# A helical minibinder against an EthD domain protein

The target is an EthD domain-containing protein from Hyphomicrobiales, possibly one domain of a longer chain. Its binding site combines a helical stretch, the loop that follows it and neighbouring strands.

Target sequence: MSTKLVVMYPKPADPAQFDSYFRGTHAPLVAKMPGLRSSSFGPVSGPDGGEGPYFWIFVGTWDSKDALGAALSSPEGQTAVADIPNYSPDAPTIAVIDSTDV

Starting design, a 73-residue minibinder: SEDLALIQFLLQYAVAFRRFRNRRGITRPITSARAARRARRVAPIAKRHFRRNGIEPTVANQKRFLREYFRRQ

Co-folded model of the target and the binder:
């Protein structure tokens, strides 16, 4: 069992700026979060290659809800969350998954 | 959960704080660490307000709280 944090971003006014900032500035901040086991992120499209329901999704994985909670309460986690408006002027949707790997 | 509510509040604070600074014409940069520290000081104030008034800490209620909070700054 693991716990995943999913952050789903709407289309920004400047997609190129979003991409550049996320990869160059935001992702390094996320990498500092304690207990982060793995992450993936990137642009989103529909199954036919057209527009998807979101512009970009981030998924991070921790060992447990408690590990995720500790990461979010850490200075590093709080810094990462506070950074989001620098590249996403509209707030993303955030969800937590109690995940089973098959 | 309380962890998700905390993330939601920090996010809503960061958005509201950026709008407040823009409205005041403040162009001086602030680091994300400093913005997070400011949000952490306000989080217990919001929590106490919600608790005392029986308000669920939904995104809508967090936005309403922060709009009023920054209006008084």
């Amino acid at each position: 069992m693991s716990t995943k944090l999913v952050v789903m971003y709407p289309k920004p006014a400047d997609p190129a700026q979003f991409d550049s900032y996320f990869r160059g500035t935001h992702a390094p901040l996320v990498a500092k979060m304690p207990g982060l086991r793995s992450s993936s992120f990137g642009p989103v499209s529909g199954p036919d290659g057209g527009e998807g329901p979101y512009f970009w999704i981030f998924v991070g994985t921790w060992d447990s809800k408690d590990a995720l909670g500790a990461a979010l309460s850490s200075p590093e986690g709080q810094t990462a969350v506070a950074d989001i408006p620098n590249y996403s002027p509209d707030a993303p949707t955030i969800a937590v998954i109690d995940s089973t790997d098959v | 959960s309380e962890d998700l509510a905390l993330i939601q509040f920090l996010l809503q604070y960061a958005v509201a704080f950026r709008r407040f600074r823009n409205r005041r014409g403040i162009t001086r940069p602030i680091t994300s660490a400093r913005a997070a520290r400011r949000a952490r000081r306000v989080a217990p104030i919001a929590k106490r307000h919600f608790r005392r008034n029986g308000i669920e800490p939904t995104v809508a209620n967090q936005k309403r709280f922060l709009r009023e909070y920054f209006r008084r700054q």

Nothing here has been tested at the bench: the structures and the effects on binding are all computed predictions.

From the binder's first helix, Leu4, Ile7 and Leu11 cover a hydrophobic surface that includes the target's Leu72, Val81, Ile84, Pro92 and Ile94. The binder's Ala14, Val15 and Arg18 gather around target Pro85. The second helix presents Ser32, Ala36 and Arg40 to a more polar patch formed by the target's Gln78, Thr79, Ala82 and Asp83. Each candidate is a single binder mutation, made in the best design so far and compared with it.

## The second helix and the polar patch

R40G removes an arginine that lies against target Gln78 and hydrogen-bonds to it. Taken on its own, the mutation is predicted to favor binding, and it is carried forward. Gly40 only grazes Gln78, and contacts shift along the first helix. Binder Leu11 trades target Ala91 for Val81 and Ile94, while binder Ala14 and Val15 ease away from target Ala82 and Pro85, respectively. Perhaps the long, charged arginine costs more in overall fit than its hydrogen bond repays.

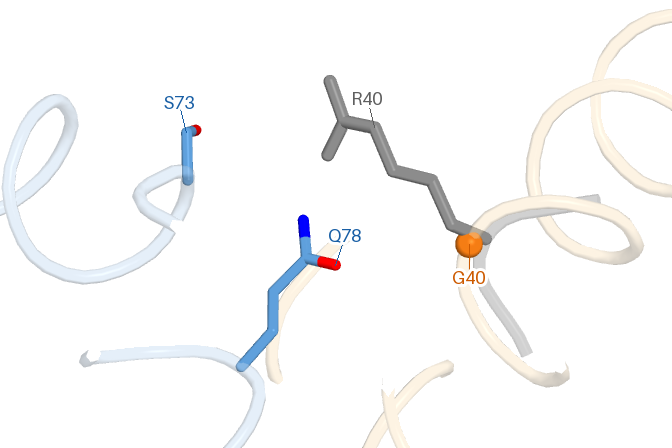
R40G beside target Ser73 and Gln78, with the old side chain in gray, the new residue in orange and the target's residues in blue. Here and below, any dashes link polar atoms that lie close in one sampled model; the text counts only contacts that most of the models share.

S32W puts a tryptophan where serine rests on target Asp83 and hydrogen-bonds to both Asp83 and Asn86. With this mutation, predicted affinity falls sharply. The binder can no longer be placed reliably, probably because an indole ring cannot fit where a small hydroxyl meets the target so closely.

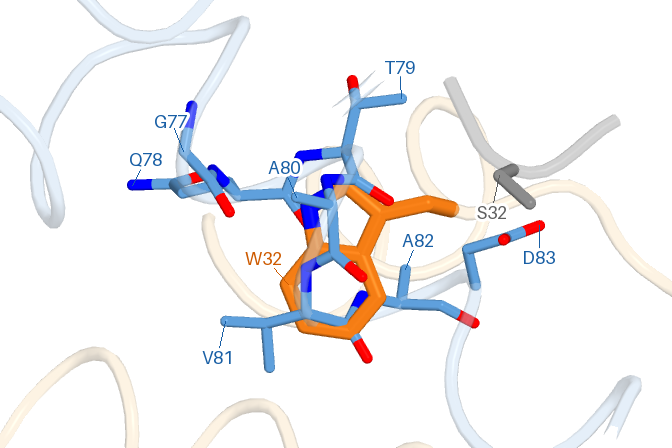
S32W laid onto the earlier design's pose, with target residues Gly77 through Asp83.

## Along the first helix

R19M replaces an arginine that makes no consistent contact with the target. Judged against the best design so far, this candidate's modelled hold is far looser. No dependable binding arrangement emerges, and the contacts do not explain why.

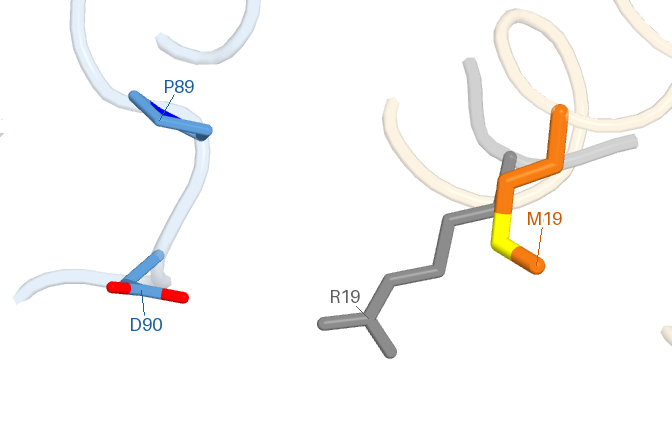
R19M with target Pro89 and Asp90.

D3Y changes an aspartate near the binder's N-terminus that just brushes target Lys65 and Gly69. As far as predicted binding goes, the mutation is neutral, and Asp3 stays. The tyrosine does settle against Gly69, but covering that spot seems to add little.

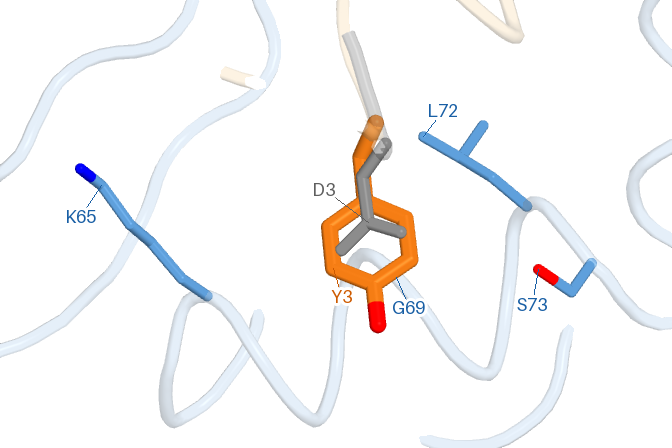
D3Y with target Lys65, Gly69, Leu72 and Ser73.

V15A trims a valine that is in light contact with target Pro85 and Ala91. Here, computed binding suffers. The alanine skims only Pro85, and although binder Ala14 regains target Ala82, binder Arg18 loses its hydrogen bond to target Asn86. The valine's extra bulk may help seat this part of the helix.

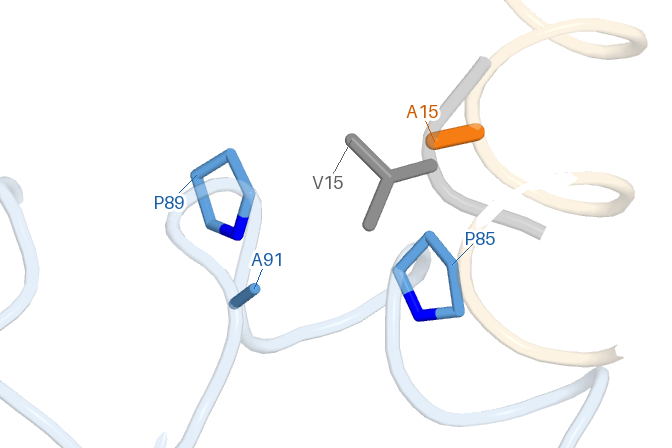
V15A with target Pro85, Pro89 and Ala91.

L10M exchanges a leucine resting on target Val81 for a longer, more flexible side chain. By itself, it appears binding-neutral in the prediction, so Leu10 remains. Methionine keeps Val81 and also reaches target Gln78, suggesting that either hydrophobic residue serves and the added reach matters little.

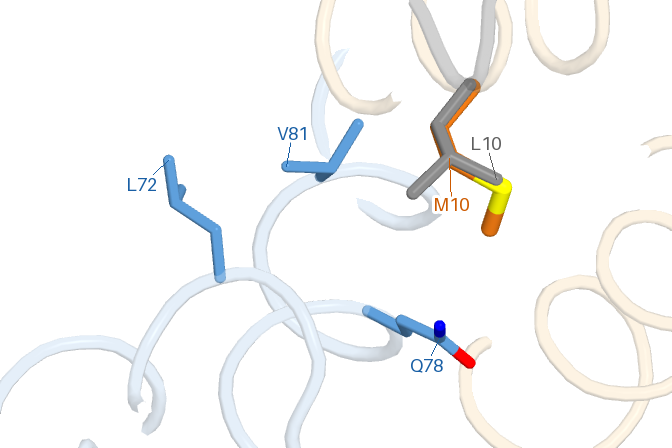
L10M with target Leu72, Gln78 and Val81.

## Facing the target from Gln78 to Asn86

S32A takes away the hydroxyl of the serine that hydrogen-bonds to target Asp83 and Asn86. With it gone, the expected affinity falls. Alanine nestles against the target's Thr79, Ala82 and Asp83, but a methyl group apparently cannot make up for the lost hydrogen bonds. Together with the tryptophan result, this argues that the position needs both small size and polarity.

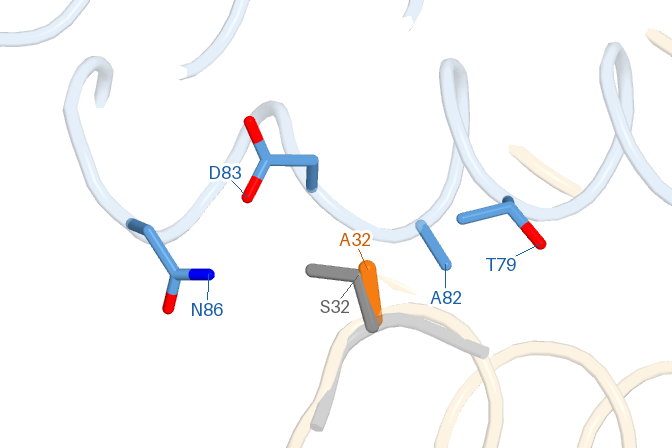
S32A with target Thr79, Ala82, Asp83 and Asn86.

A33Q lengthens an alanine that only just reaches target Thr79. Against the best design so far, the predicted hold is neither firmer nor looser, and the mutation is left behind. Glutamine makes fuller contact with Thr79, so there seems to be room here but little reward for filling it.

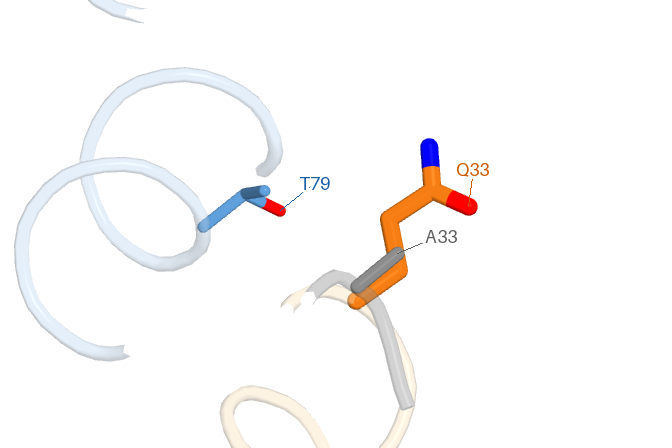
A33Q with target Thr79.

A36N introduces an amide in place of an alanine that sits against target Gln78. For modelled binding, this is severely detrimental. The candidate has no well-defined position on the target. A likely reading is that the helices approach too closely here to admit a larger, polar group.

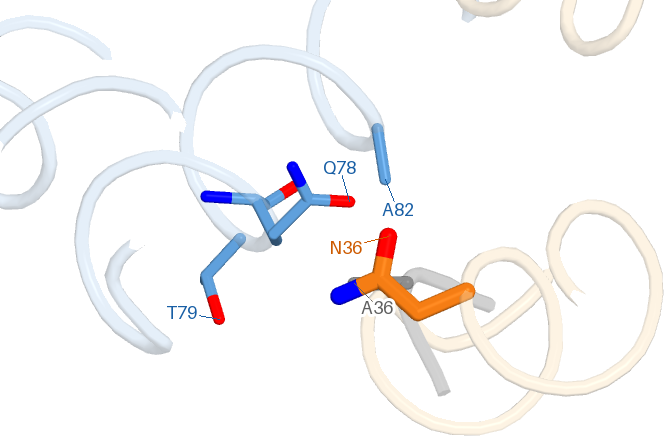
A36N with target Gln78, Thr79 and Ala82.

R18Y replaces the first-helix arginine that lies over target Pro85 and hydrogen-bonds to its backbone and to Asn86. In this case, predicted binding suffers badly. There is no trustworthy complex to inspect, so the cause could be the rigid ring, the missing hydrogen bonds or both.

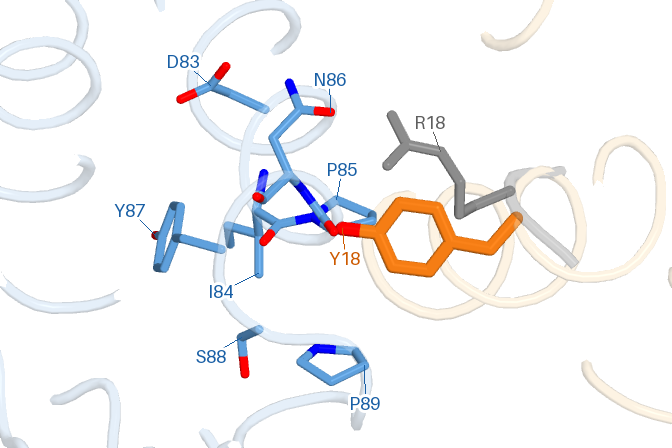
R18Y laid onto the earlier design's pose, with target residues Asp83 through Pro89.

G40N adds a short polar side chain where glycine hardly meets target Gln78. Taken alone, it is predicted to be binding-neutral, and Gly40 is retained. Asparagine hydrogen-bonds to Gln78, while binder Leu4 loses its packing against target Ile94 and binder Leu11 its packing against target Val81. Arginine and asparagine both bond to Gln78 without outdoing glycine, which suggests that the bond brings little net benefit.

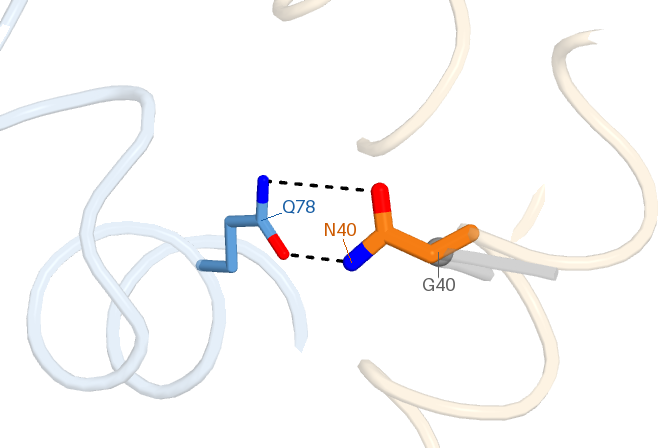
G40N with target Gln78.

## The target's loop and the helix before it

L11Y places a tyrosine in the first helix, where leucine contacts the target's Val81, Ile84, Pro92 and Ile94. With this mutation, computed affinity rises, and the candidate becomes the best design so far. The ring lies against target Ile84, Pro85, Ala91 and Pro92, and the tyrosine hydrogen-bonds to the loop backbone at Ser88, Pro89 and Ala91. The binder's Asp3, Ala14 and Val15 also gain packing against target Leu72, Ala82 and Pro85, respectively. Tyrosine plausibly suits the mixed character of this spot, offering a flat surface to the prolines and a hydroxyl to the loop's exposed peptide groups.

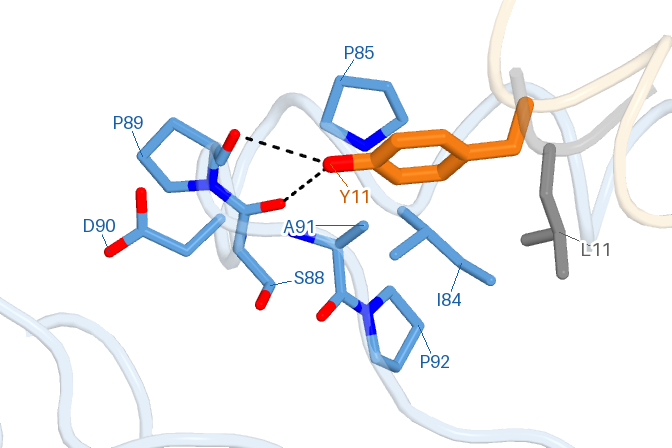
L11Y with target Ile84, Pro85 and Ser88 through Pro92.

A35V enlarges a second-helix alanine that makes only glancing contact with target Ala82. Compared with the best design so far, the modelled hold is firmer, and the mutation is kept. Valine now sits snugly against Ala82. Its extra methyl groups probably close a small gap over that nonpolar side chain.

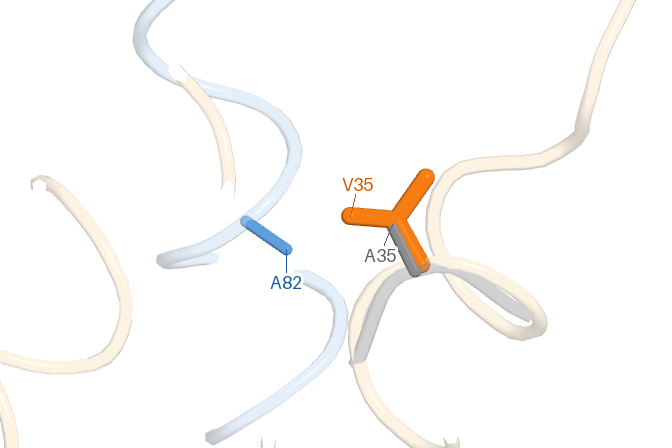
A35V with target Ala82.

## The flanks, at target Pro85 and Ile94

R18K swaps one positive side chain for another. In the current design, which carries Tyr11 and Val35, Arg18 still leans on target Pro85 but no longer makes its earlier hydrogen bonds. As far as expected binding goes, the swap is neutral, and arginine stays. Lysine merely brushes target Pro85 and Asn86, so the arginine's packing appears dispensable in this setting.

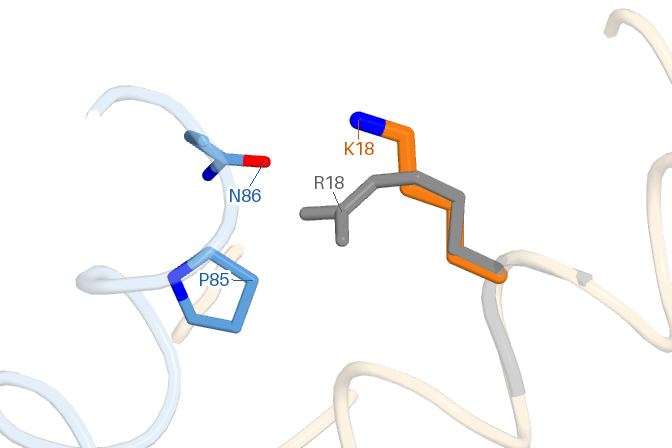
R18K with target Pro85 and Asn86.

L4Q puts a polar residue where leucine meets Ile94 on a target strand. Predicted binding is unaffected, and the mutation is not adopted. Glutamine finds no lasting contact with the target, which implies that the leucine's contact contributes little.

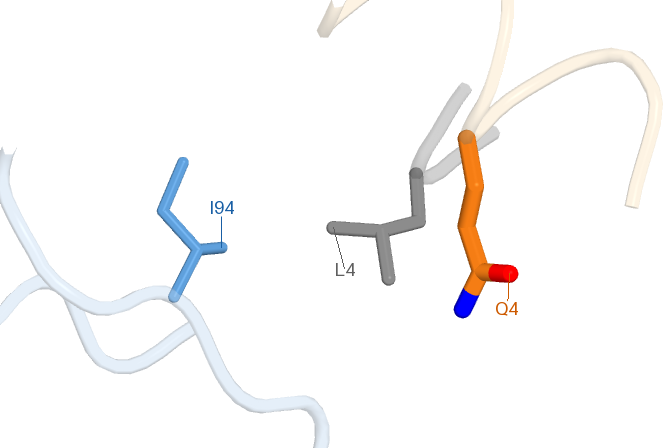
L4Q with target Ile94.

R18Q replaces the arginine on target Pro85 with a shorter, uncharged amide. On its own, this appears neutral for computed binding, and the design is unchanged. Glutamine has only a faint contact with target Asn86, so a positive charge seems unnecessary here.

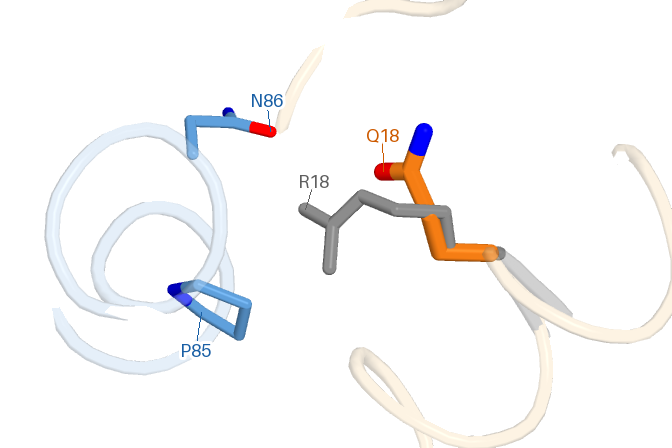
R18Q with target Pro85 and Asn86.

R18E reverses the charge of that same residue beside target Pro85. With glutamate, predicted affinity stays about where it was, and Arg18 is again retained. The new side chain makes no persistent contact with the target. Flexible polar residues of any charge thus seem acceptable, which points to ring bulk as the trouble with R18Y. That inference is tentative, because tyrosine is tested only in a design where Arg18 still makes hydrogen bonds.

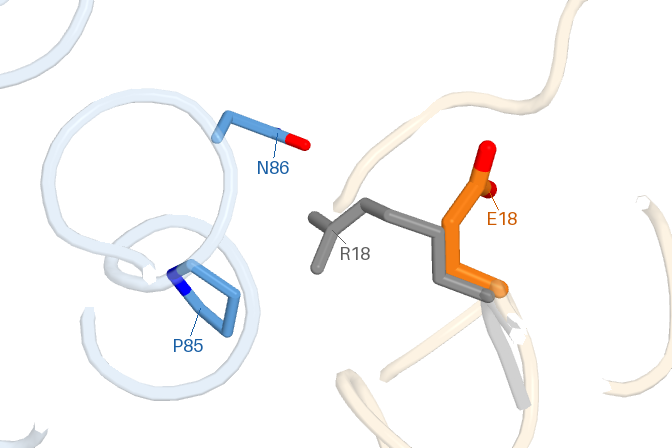
R18E with target Pro85 and Asn86.

L4I changes the leucine against target Ile94 to its isomer, moving the branch closer to the backbone. Judged against the best design so far, the predicted hold is firmer, and the mutation is kept. Isoleucine spans both Ile94 and Val96 of the target. Binder Ile7 also reaches target Leu5, and binder Tyr11 adds a hydrogen bond to the backbone of target Asp90. Since glutamine does as well as leucine, the gain probably reflects isoleucine's particular fit to the strand more than hydrophobicity alone.

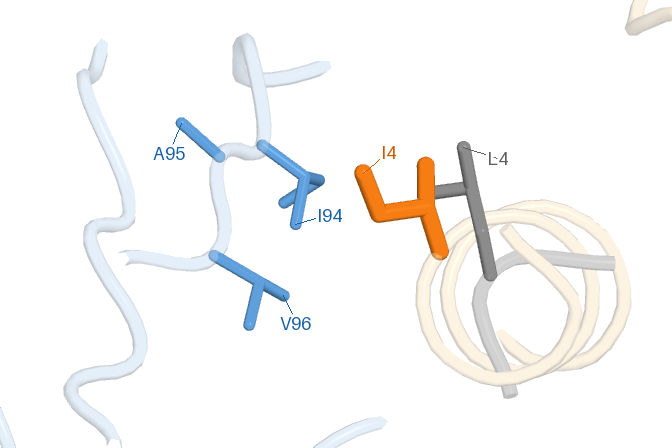
L4I with target Ile94, Ala95 and Val96.

## The interface as a whole

The best design overall is L4I/L11Y/A35V/R40G. It is predicted to bind far better than the start, and its interface is modelled with confidence.

Final sequence: SEDIALIQFLYQYAVAFRRFRNRRGITRPITSARVARRAGRVAPIAKRHFRRNGIEPTVANQKRFLREYFRRQ

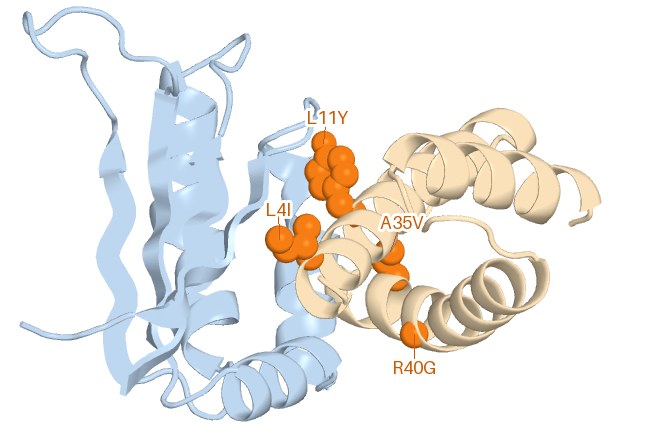
The whole final complex, with the target in pale blue, the binder in pale orange and the side chains that differ from the start as orange spheres.

The predictions favor a first helix that lays hydrophobic side chains across the target's helical and strand surfaces. The binder's Ile4 covers target Ile94 and Val96, while its Leu6, Ile7 and Leu10 cover the area around target Leu72 and Val81. Binder position 11 does better with tyrosine, which combines packing with hydrogen bonds to the loop backbone, and position 15 prefers valine to alanine beside target Pro85.

On the second helix, the predictions favor closely matched sizes: a small hydrogen-bonding serine at 32 for target Asp83 and Asn86, valine at 35 over target Ala82, alanine at 36, and glycine or asparagine at 40. Binder positions 3 and 33 accept the larger residues tried without benefit, and position 18 accepts varied flexible polar residues with Tyr11 and Val35 in place.

The predictions argue against tryptophan or alanine at binder position 32, asparagine at 36, arginine at 40 and tyrosine at 18. They also favor keeping binder Arg19, whose replacement by methionine is very costly even though it has no steady partner on the target.